# Mutating a nanobody against an ArnR1-like winged helix protein

The target is an ArnR1-like winged helix-turn-helix domain-containing protein from a Candidatus Woesearchaeota archaeon.

Target sequence, possibly one domain of the protein: MKEAFKATILEFLLKKNCIGGAHTPLDRVKSCIELHSKQDKKEFEQALDELVKENWVISASKRTGKGTDTHLSLNPRTLNQISEYLRTH

Starting nanobody, numbered sequentially rather than by an antibody scheme: QVQLQESGGGLVQAGGSLRLSCAASGRTSSIGGMGWFRQAPGKEREFVATIKWNDGKTYYTDSVKGRFTISRDNAKNTVYLQMNSLKPDDTAVYYCAALRKVIKDVKEAIDYSYWGQGTQVTVSS

Predicted starting complex, target first:
């Protein structure tokens, strides 16, 4: 399940051209994903955390009137690695 | 890597029937649903039908409801499209496509991760 979330996050961002400064809200990425259980939600957060730690995904927290709104984009320096990952996943 | 192989396309007279098959191979554990898109010459690829693995729910574009039926062989990663009452407007290349198991929405081609090579369906008047 975690690998499915990683592939889905990366492919969404790539297909929507969310690269470098072209961010998208995390909630928009989640809108296309089925998160049914606490375990699914935990694995999703682990998948996103791994992508950020690998420096494949840039995560930026932006302050809004009611809280923090997370935005995601692909790191343009890792696009070859991302493309190879998607070919095998 | 997931590979999709279509079969069952061909030439048929209006009012006739065809049954398309699509078999998935490779890393099929990543698949959460399979379905069909079609593309007529000079037109964009359009959604036809999909079945999802998690609940067995089926989805159809309006122009095929009541005429086409999508089904799944639960023992295999294979889906079928039974096409009845075919019309010349159904003429197209039909593509099998698959969604990853975490994807919610079925009607947009951009959300499908795996694609077959296509099979021609020609309906003559």
């Amino acid at each position: 399940m975690k690998e499915a979330f990683k592939a889905t996050i990366l492919e969404f961002l790539l297909k929507k051209n969310c690269i470098g400064g072209a961010h998208t809200p995390l909630d928009r990425v989640k809108s296309c994903i089925e998160l049914h259980s606490k375990q699914d939600k935990k694995e999703f957060e682990q998948a996103l955390d791994e992508l950020v730690k690998e420096n494949w995904v840039i995560s930026a927290s932006k302050r809004t009137g009611k809280g923090t709104d997370t935005h995601l984009s692909l790191n343009p320096r890792t696009l070859n690695q991302i493309s190879e990952y998607l070919r095998t996943h | 890597q997931v590979q999709l192989q279509e079969s069952g396309g061909g030439l048929v007279q209006a009012g006739g029937s065809l049954r398309l098959s699509c078999a998935a191979s490779g890393r099929t554990s990543s698949i959460g649903g399979m379905g069909w898109f079609r593309q007529a010459p000079g037109k964009e690829r359009e959604f036809v039908a999909t079945i999802k693995w998690n609940d067995g729910k089926t989805y159809y574009t309006d122009s095929v409801k009541g005429r086409f039926t999508i089904s799944r062989d639960n023992a295999k990663n294979t889906v079928y499209l039974q096409m009845n009452s075919l019309k010349p407007d159904d003429t197209a290349v039909y593509y099998c496509a698959a969604l990853r198991k975490v994807i919610k929405d079925v009607k947009e081609a951009i959300d499908y991760s795996y694609w077959g090579q296509g099979t021609q369906v020609t309906v003559s008047s």

All structures and binding effects here are computed predictions, not measurements.

## Step 1: Pro102 and Leu103

Problem: Could proline in place of Val102 and leucine in place of Ile103, both in the binder's CDR3, weaken the interaction?

Solution: Yes, it likely weakens greatly, and no reliable complex emerges. Val102 nestles among the target's Met1, Ala4, Phe5, Thr8 and Ile33 and forms a backbone hydrogen bond with its Glu34, while Ile103 only grazes the surface. Proline lacks a backbone NH and may disrupt that pairing, though neither mutation is isolated. The starting design remains the parent sequence.

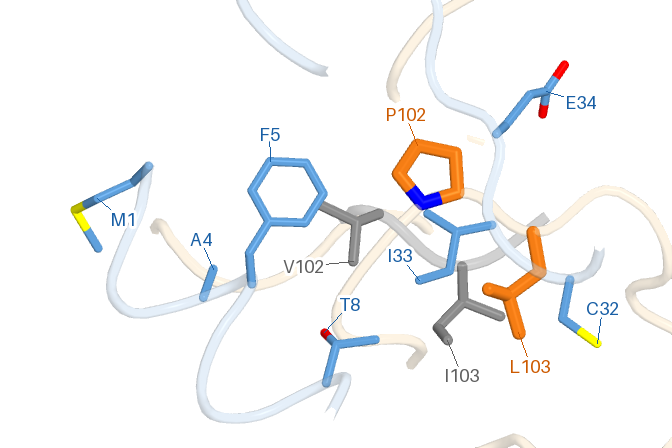
Pro102 and Leu103 near target Phe5, Thr8 and Glu34, with old side chains gray, new ones orange and target residues blue. Each close-up shows one of several predicted models, with close polar atoms joined by dashes; some don't hold up in repeat predictions, and the text doesn't count them.

## Step 2: Ser100

Problem: Might the variant with serine in place of CDR3's Arg100 bind more poorly?

Solution: Yes, far poorer binding is expected, with no dependable placement. Arg100 forms a salt bridge with the target's Glu11, rests against its Ala7 and hydrogen-bonds to its His89 backbone. Short, neutral serine presumably cannot span these sites. Arginine stays.

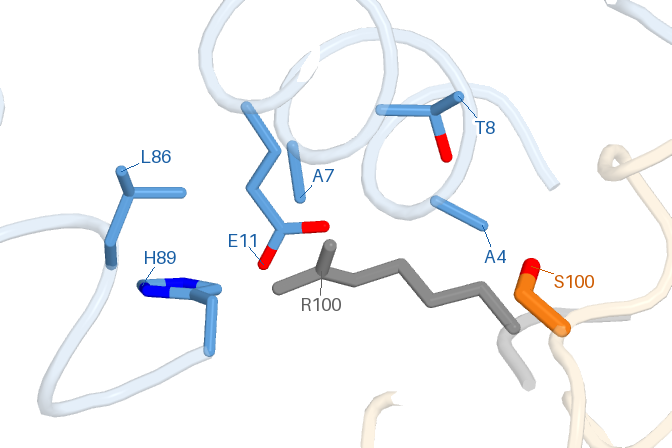
Serine in place of Arg100, near target Ala7, Glu11 and His89.

## Step 3: Gly27 and Leu113

Problem: Say whether glycine in place of CDR1's Arg27, with leucine in place of CDR3's Ser113, raises binding.

Solution: It doesn't; predicted binding drops sharply, and the binder cannot be placed reliably. Arg27 only brushes the target's Thr88 and His89, whereas Ser113 hydrogen-bonds to its Glu11. Leucine's side chain cannot make that bond, but glycine may also loosen CDR1. Neither is kept.

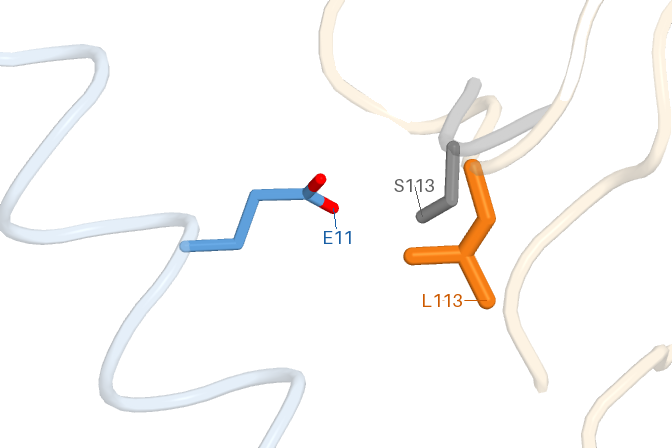
Leucine in place of Ser113 beside target Glu11, with the variant laid onto the earlier design's pose.

## Step 4: Arg52 and Val103

Problem: Does arginine in place of CDR2's Lys52, with valine in place of Ile103, give the target a stronger partner?

Solution: No, a roughly equivalent one is predicted. Arginine preserves lysine's salt bridge to the target's Glu34, and valine skims the target as lightly as isoleucine. Binder Tyr114 gains contact with target His89. Both mutations conserve the chemistry, which fits the flat result. The parent sequence stands.

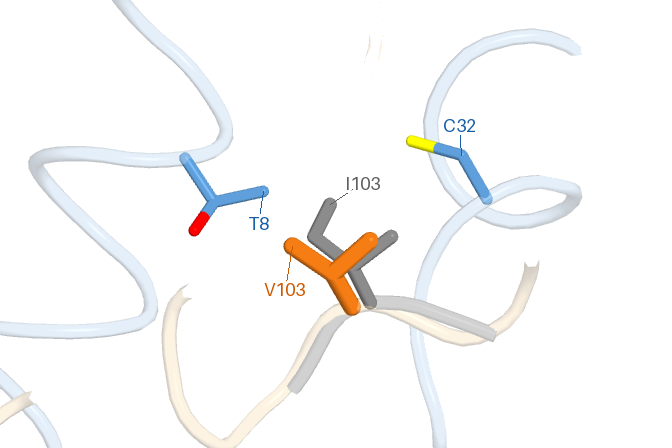
Valine in place of Ile103, near target Thr8 and Cys32.

## Step 5: Gln100

Problem: Is binding preserved with glutamine in place of Arg100?

Solution: No, it is predicted to be greatly reduced, without a trustworthy pose. Glutamine is longer than serine and can donate hydrogen bonds, but cannot form a salt bridge with the target's Glu11. Polarity alone seems insufficient, so arginine remains.

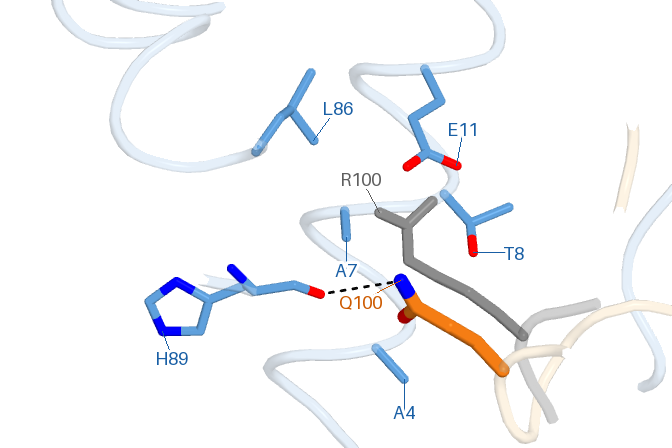
Glutamine in place of Arg100, near target Glu11, Leu86 and His89.

## Step 6: Gly102 and Glu110

Problem: Could glycine in place of Val102 and glutamate in place of CDR3's Ile110 weaken the interaction?

Solution: Yes, they likely weaken it. Glycine keeps the backbone bond to target Glu34 but gives up valine's nonpolar contacts. Ile110 lies against target Lys15 and bonds to it through the backbone; glutamate hardly reaches it, despite the opposite charge. Binder Lys104 and Tyr112 also lose backbone bonds, and gains near the target's C-terminus apparently do not compensate. Both mutations are dropped.

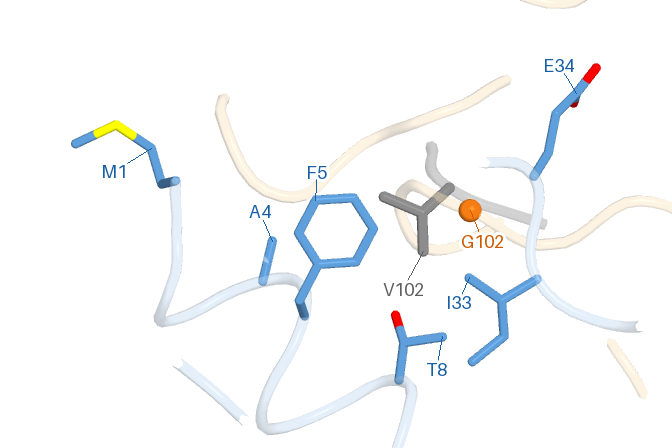
Glycine in place of Val102, near target Met1, Phe5 and Ile33.

## Step 7: Phe102

Problem: Might the variant with phenylalanine in place of Val102 bind more poorly?

Solution: No; it should bind better. The ring keeps valine's contacts with target Met1, Ala4 and Phe5, though not Thr8 or Ile33, and the backbone bond to Glu34 survives. A broad aromatic face may cover this nonpolar patch better. Binder Arg100 also shifts from target Ala7 toward Glu11 and bonds to the Leu86 backbone, while binder Arg27 settles against target Thr88. This variant becomes the parent sequence.

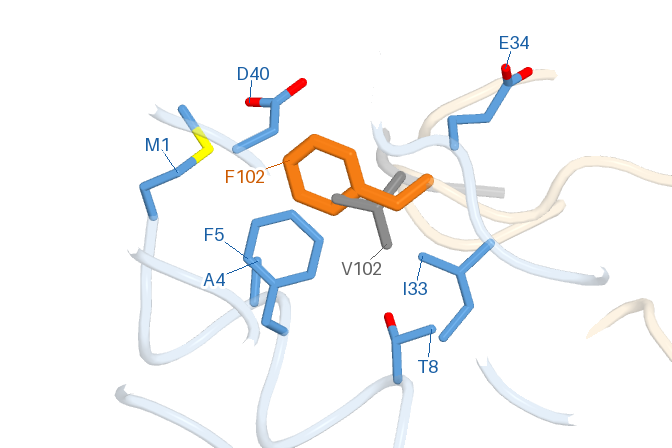
Phenylalanine in place of Val102, near target Met1, Ala4 and Phe5.

## Step 8: Val102 and Trp110

Problem: Say whether valine in place of Phe102, with tryptophan in place of Ile110, raises binding.

Solution: It doesn't; it lowers predicted binding. Tryptophan spreads across the target's Phe12, Lys15 and Lys16, but with valine back, binder Arg100 and Arg27 lose their recent gains. The added surface at 110 apparently cannot replace Phe102. The parent sequence is retained.

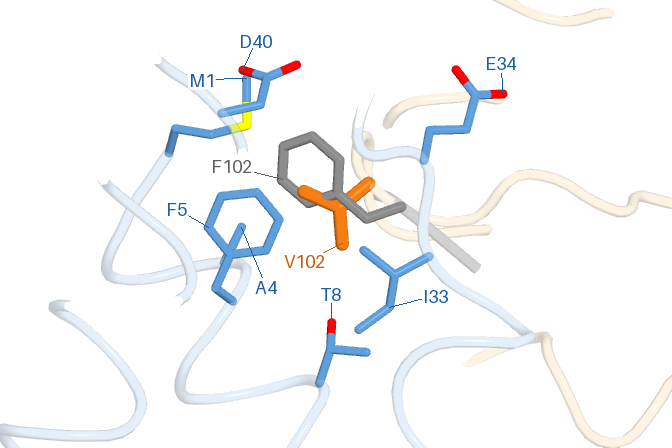
Valine in place of Phe102, near target Ala4, Phe5 and Thr8.

## Step 9: Tyr100 and Val110

Problem: Does tyrosine in place of Arg100, with valine in place of Ile110, make a stronger partner?

Solution: No, a far weaker one is predicted, with no credible arrangement. Uncharged tyrosine cannot reproduce the salt bridge to target Glu11, while Ile110 bonds to target Lys15 through backbone that valine shares. Given the serine and glutamine results, losing arginine is the likelier cause. Neither mutation advances.

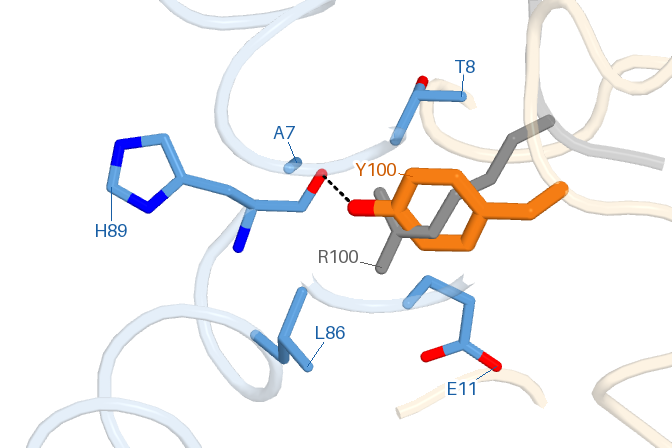
Tyrosine in place of Arg100, near target Glu11, Leu86 and His89.

## Step 10: Trp102

Problem: Is binding preserved with tryptophan in place of Phe102?

Solution: No, the prediction is a steep reduction. Tryptophan leaves the target's Met1, Ala4 and Phe5 and lies against its Glu34 instead. Binder Arg27 loses target Thr88, and binder Arg100 loses its bond to target Leu86. The double ring is probably too bulky for the patch. Phenylalanine stays.

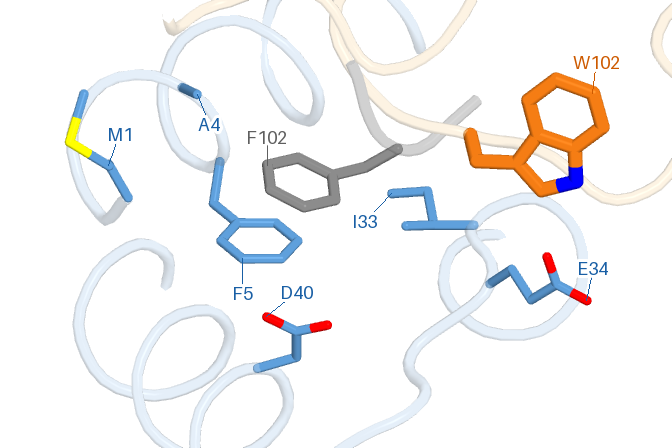
Tryptophan in place of Phe102, near target Phe5 and Glu34.

## Step 11: Met102

Problem: Could methionine in place of Phe102 weaken the interaction?

Solution: Yes, it likely does. Methionine holds on to the target's Phe5 and the Glu34 backbone but loses Met1 and Ala4. Although nonpolar, this slim, flexible chain seems to cover less of the patch than the ring. It is not kept.

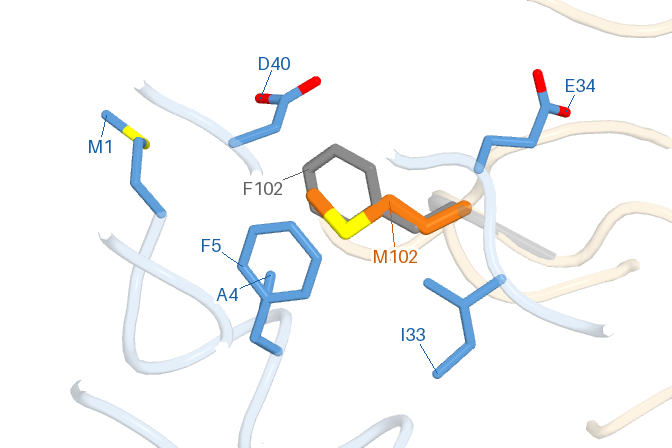
Methionine in place of Phe102, near target Met1, Ala4 and Phe5.

## Step 12: Asn104

Problem: Might the variant with asparagine in place of CDR3's Lys104 bind more poorly?

Solution: Yes, poorer binding is expected. Asparagine keeps lysine's contacts along the target from Ser31 to Glu34 and adds a hydrogen bond to its Ile33 backbone, so the contacts don't explain the decline. Losing positive charge near target Glu34 is one possibility. Lysine remains.

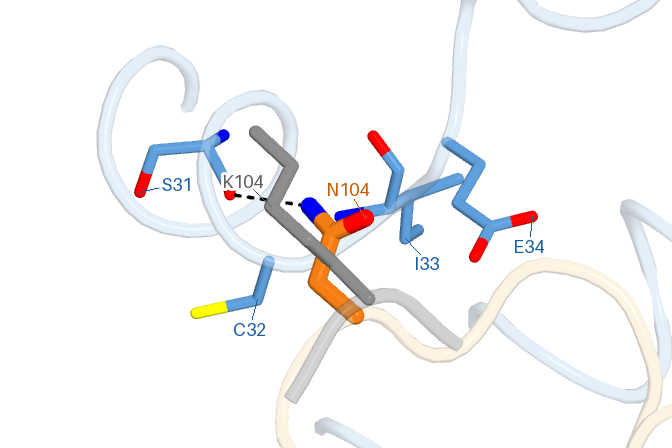
Asparagine in place of Lys104, beside target Ser31, Cys32, Ile33 and Glu34.

## Step 13: Arg101 and Glu102

Problem: Say whether arginine in place of CDR3's Lys101, with glutamate in place of Phe102, raises binding.

Solution: It doesn't; predicted binding falls steeply. Arginine touches target Met1 but loses lysine's backbone bond to target Thr8. Glutamate hydrogen-bonds to that threonine, yet sets a charge among the target's Ala4, Phe5 and Ile33, where shedding water is probably costly. Binder Arg100 loses contacts too. Either mutation could contribute, and both are discarded.

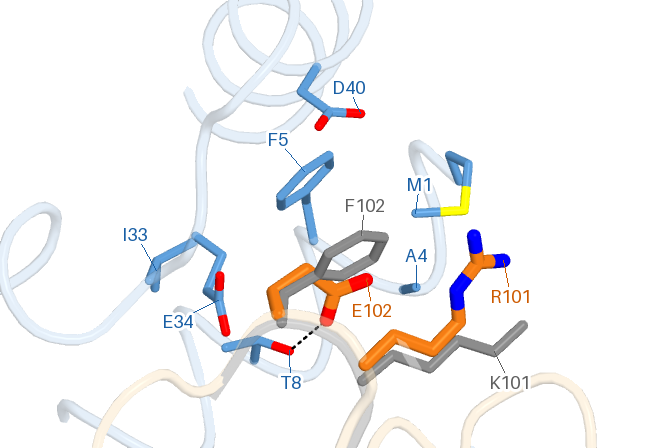
Glu102 and Arg101 near target Met1, Phe5, Thr8 and Ile33.

## Step 14: Leu101 and Gly102

Problem: Does leucine in place of Lys101, with glycine in place of Phe102, make a stronger partner?

Solution: No, a weaker one is expected. Glycine retains only the backbone bond to target Glu34. Leucine picks up the target's Ala4 and Phe5, perhaps partly covering for the missing ring, but binder Arg27 and Arg100 lose their links to target Thr88 and Leu86, respectively. The parent sequence is unchanged.

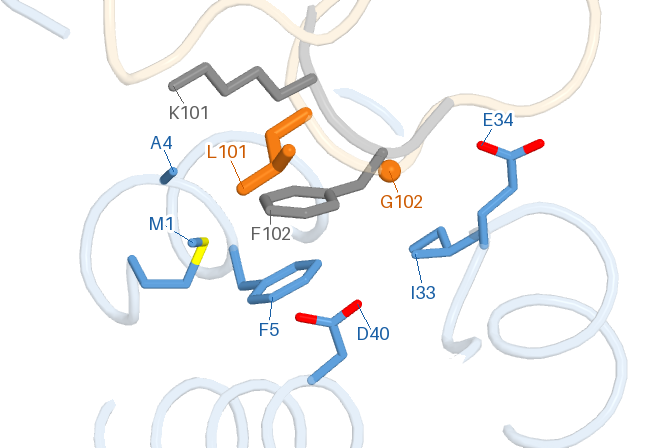
Gly102 and Leu101 near target Ala4, Phe5 and Glu34.

## Step 15: Arg52 and Leu101

Problem: Is binding preserved with arginine in place of Lys52 and leucine in place of Lys101?

Solution: No, it is predicted to be reduced. The salt bridge to target Glu34 and the backbone bond to target Thr8 both persist, leaving no clear cause in the contacts. Arg52 appeared harmless in step 4, which tentatively points to Leu101. Both lysines stay.

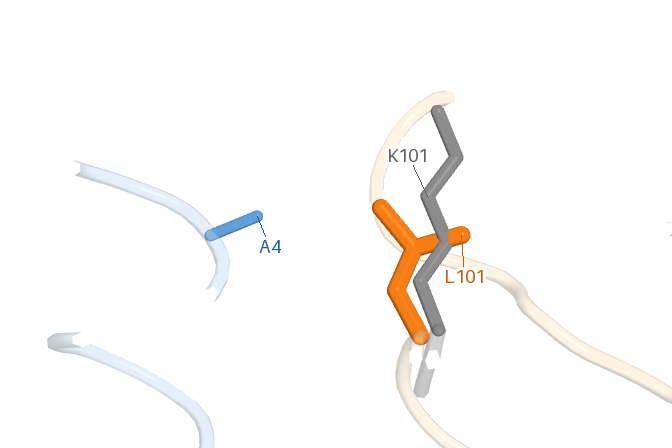
Leucine in place of Lys101, near target Ala4.

## Step 16: Lys102 and Tyr110

Problem: Could lysine in place of Phe102 and tyrosine in place of Ile110 weaken the interaction?

Solution: Yes, they likely weaken it severely. Lysine loses target Ala4 but forms a salt bridge with target Asp40, and tyrosine adds contacts with the target's Lys15 and Lys16. These gains may not repay trading a ring for a charge on a nonpolar patch, though the mutations' effects cannot be separated. Neither is adopted.

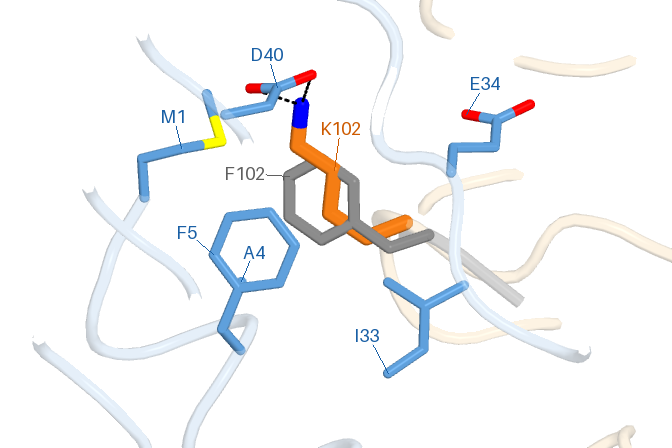
Lysine in place of Phe102, near target Met1, Phe5 and Asp40.

## Step 17: Leu27 and Leu103

Problem: Might the variant with leucine in place of both Arg27 and Ile103 bind more poorly?

Solution: No; it should bind better. Leu27 gives up arginine's hydrogen bond to the target's Thr88 backbone but rests against both Thr88 and His89, suggesting that a nonpolar side chain suits this helix end. Leu103 touches target Thr8, as isoleucine does. The visible change is at 27, but the credit belongs to the pair, and both enter the parent sequence.

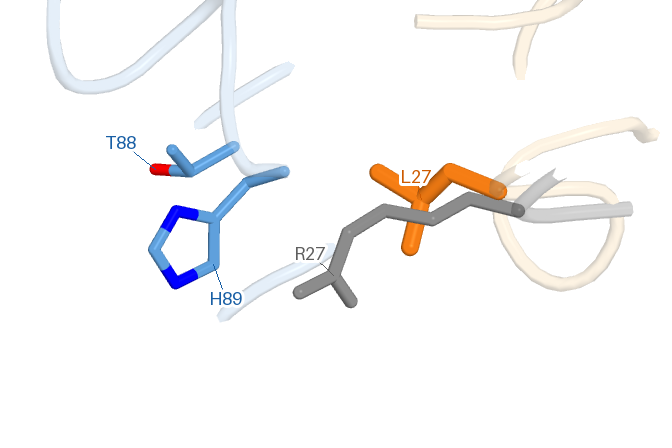
Leucine in place of Arg27, beside target Thr88 and His89.

## Step 18: Val102

Problem: Say whether valine in place of Phe102 raises binding in this parent sequence.

Solution: It doesn't; it lowers predicted binding greatly. Valine reaches the target's Thr8 and Ile33 but loses its Met1. The binder's Leu27, Asn54 and Arg100 also lose contacts with target His89, Glu34 and Glu11, respectively. The ring may therefore help seat all three CDR loops, and it stays.

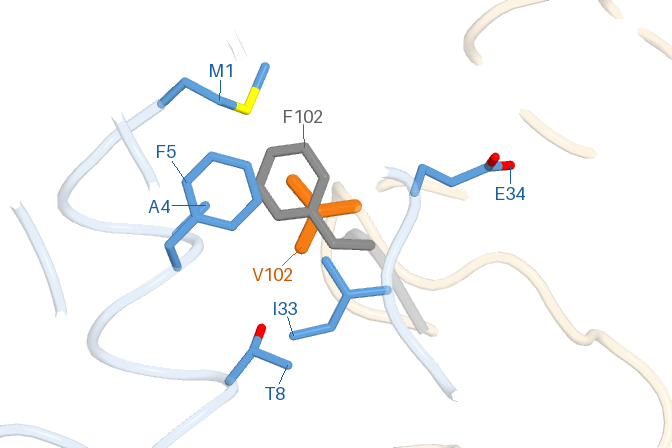
Valine in place of Phe102, near target Met1, Phe5, Thr8 and Ile33.

## Step 19: Pro52

Problem: Does proline in place of Lys52 give the target a stronger partner?

Solution: No, a much weaker one is predicted. The salt bridge to target Glu34 disappears, and proline makes no lasting contact. CDR1 also shifts: Leu27 leaves the target's Thr88 and His89 as binder Thr28 and Ser30 make new contacts. Both lost charge and a distorted backbone could contribute. Lysine is retained.

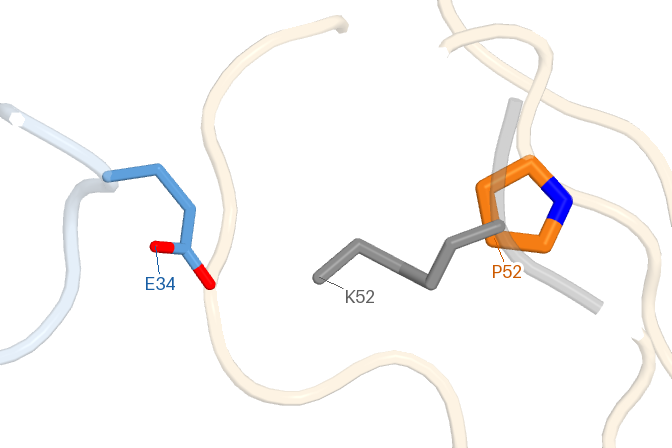
Proline in place of Lys52, near target Glu34.

## The resulting design

The best design comes from step 17, with leucine in place of Arg27, phenylalanine in place of Val102 and leucine in place of Ile103. It is predicted to bind better than the start, with moderate confidence in the modelled interface.

Final sequence: QVQLQESGGGLVQAGGSLRLSCAASGLTSSIGGMGWFRQAPGKEREFVATIKWNDGKTYYTDSVKGRFTISRDNAKNTVYLQMNSLKPDDTAVYYCAALRKFLKDVKEAIDYSYWGQGTQVTVSS

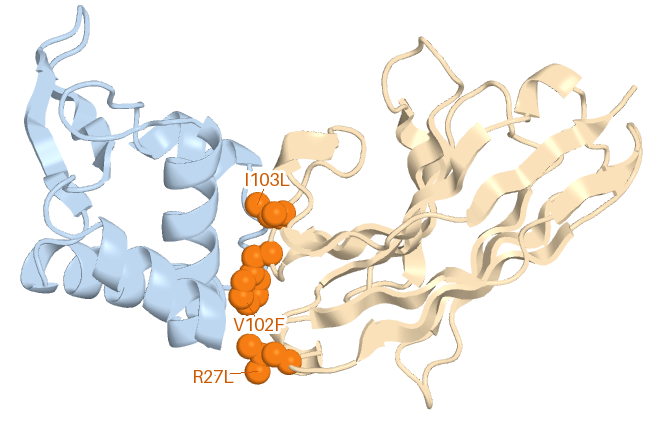
The final complex, with the target pale blue, the binder pale orange and the side chains that differ from the start as orange spheres.

## What this target wants from a binder

The predictions favor an interface centered on CDR3. Binder position 100 calls for arginine, which pairs with target Glu11 and reaches the target's C-terminal backbone; every neutral replacement tried loses a reliable pose. Position 102 favors phenylalanine against the target's Met1, Ala4 and Phe5. Smaller side chains, methionine and tryptophan all fare worse, as do variants with a charge or proline there.

Around that core, the predictions favor lysine or perhaps arginine at 52 for target Glu34, lysines at 101 and 104, and leucines at 27 and 103, supported only as a pair. Ser113 supplies a hydrogen bond to target Glu11 that seems worth keeping. They argue against proline at 52 and against trading Phe102 for extra contacts at 110 or elsewhere.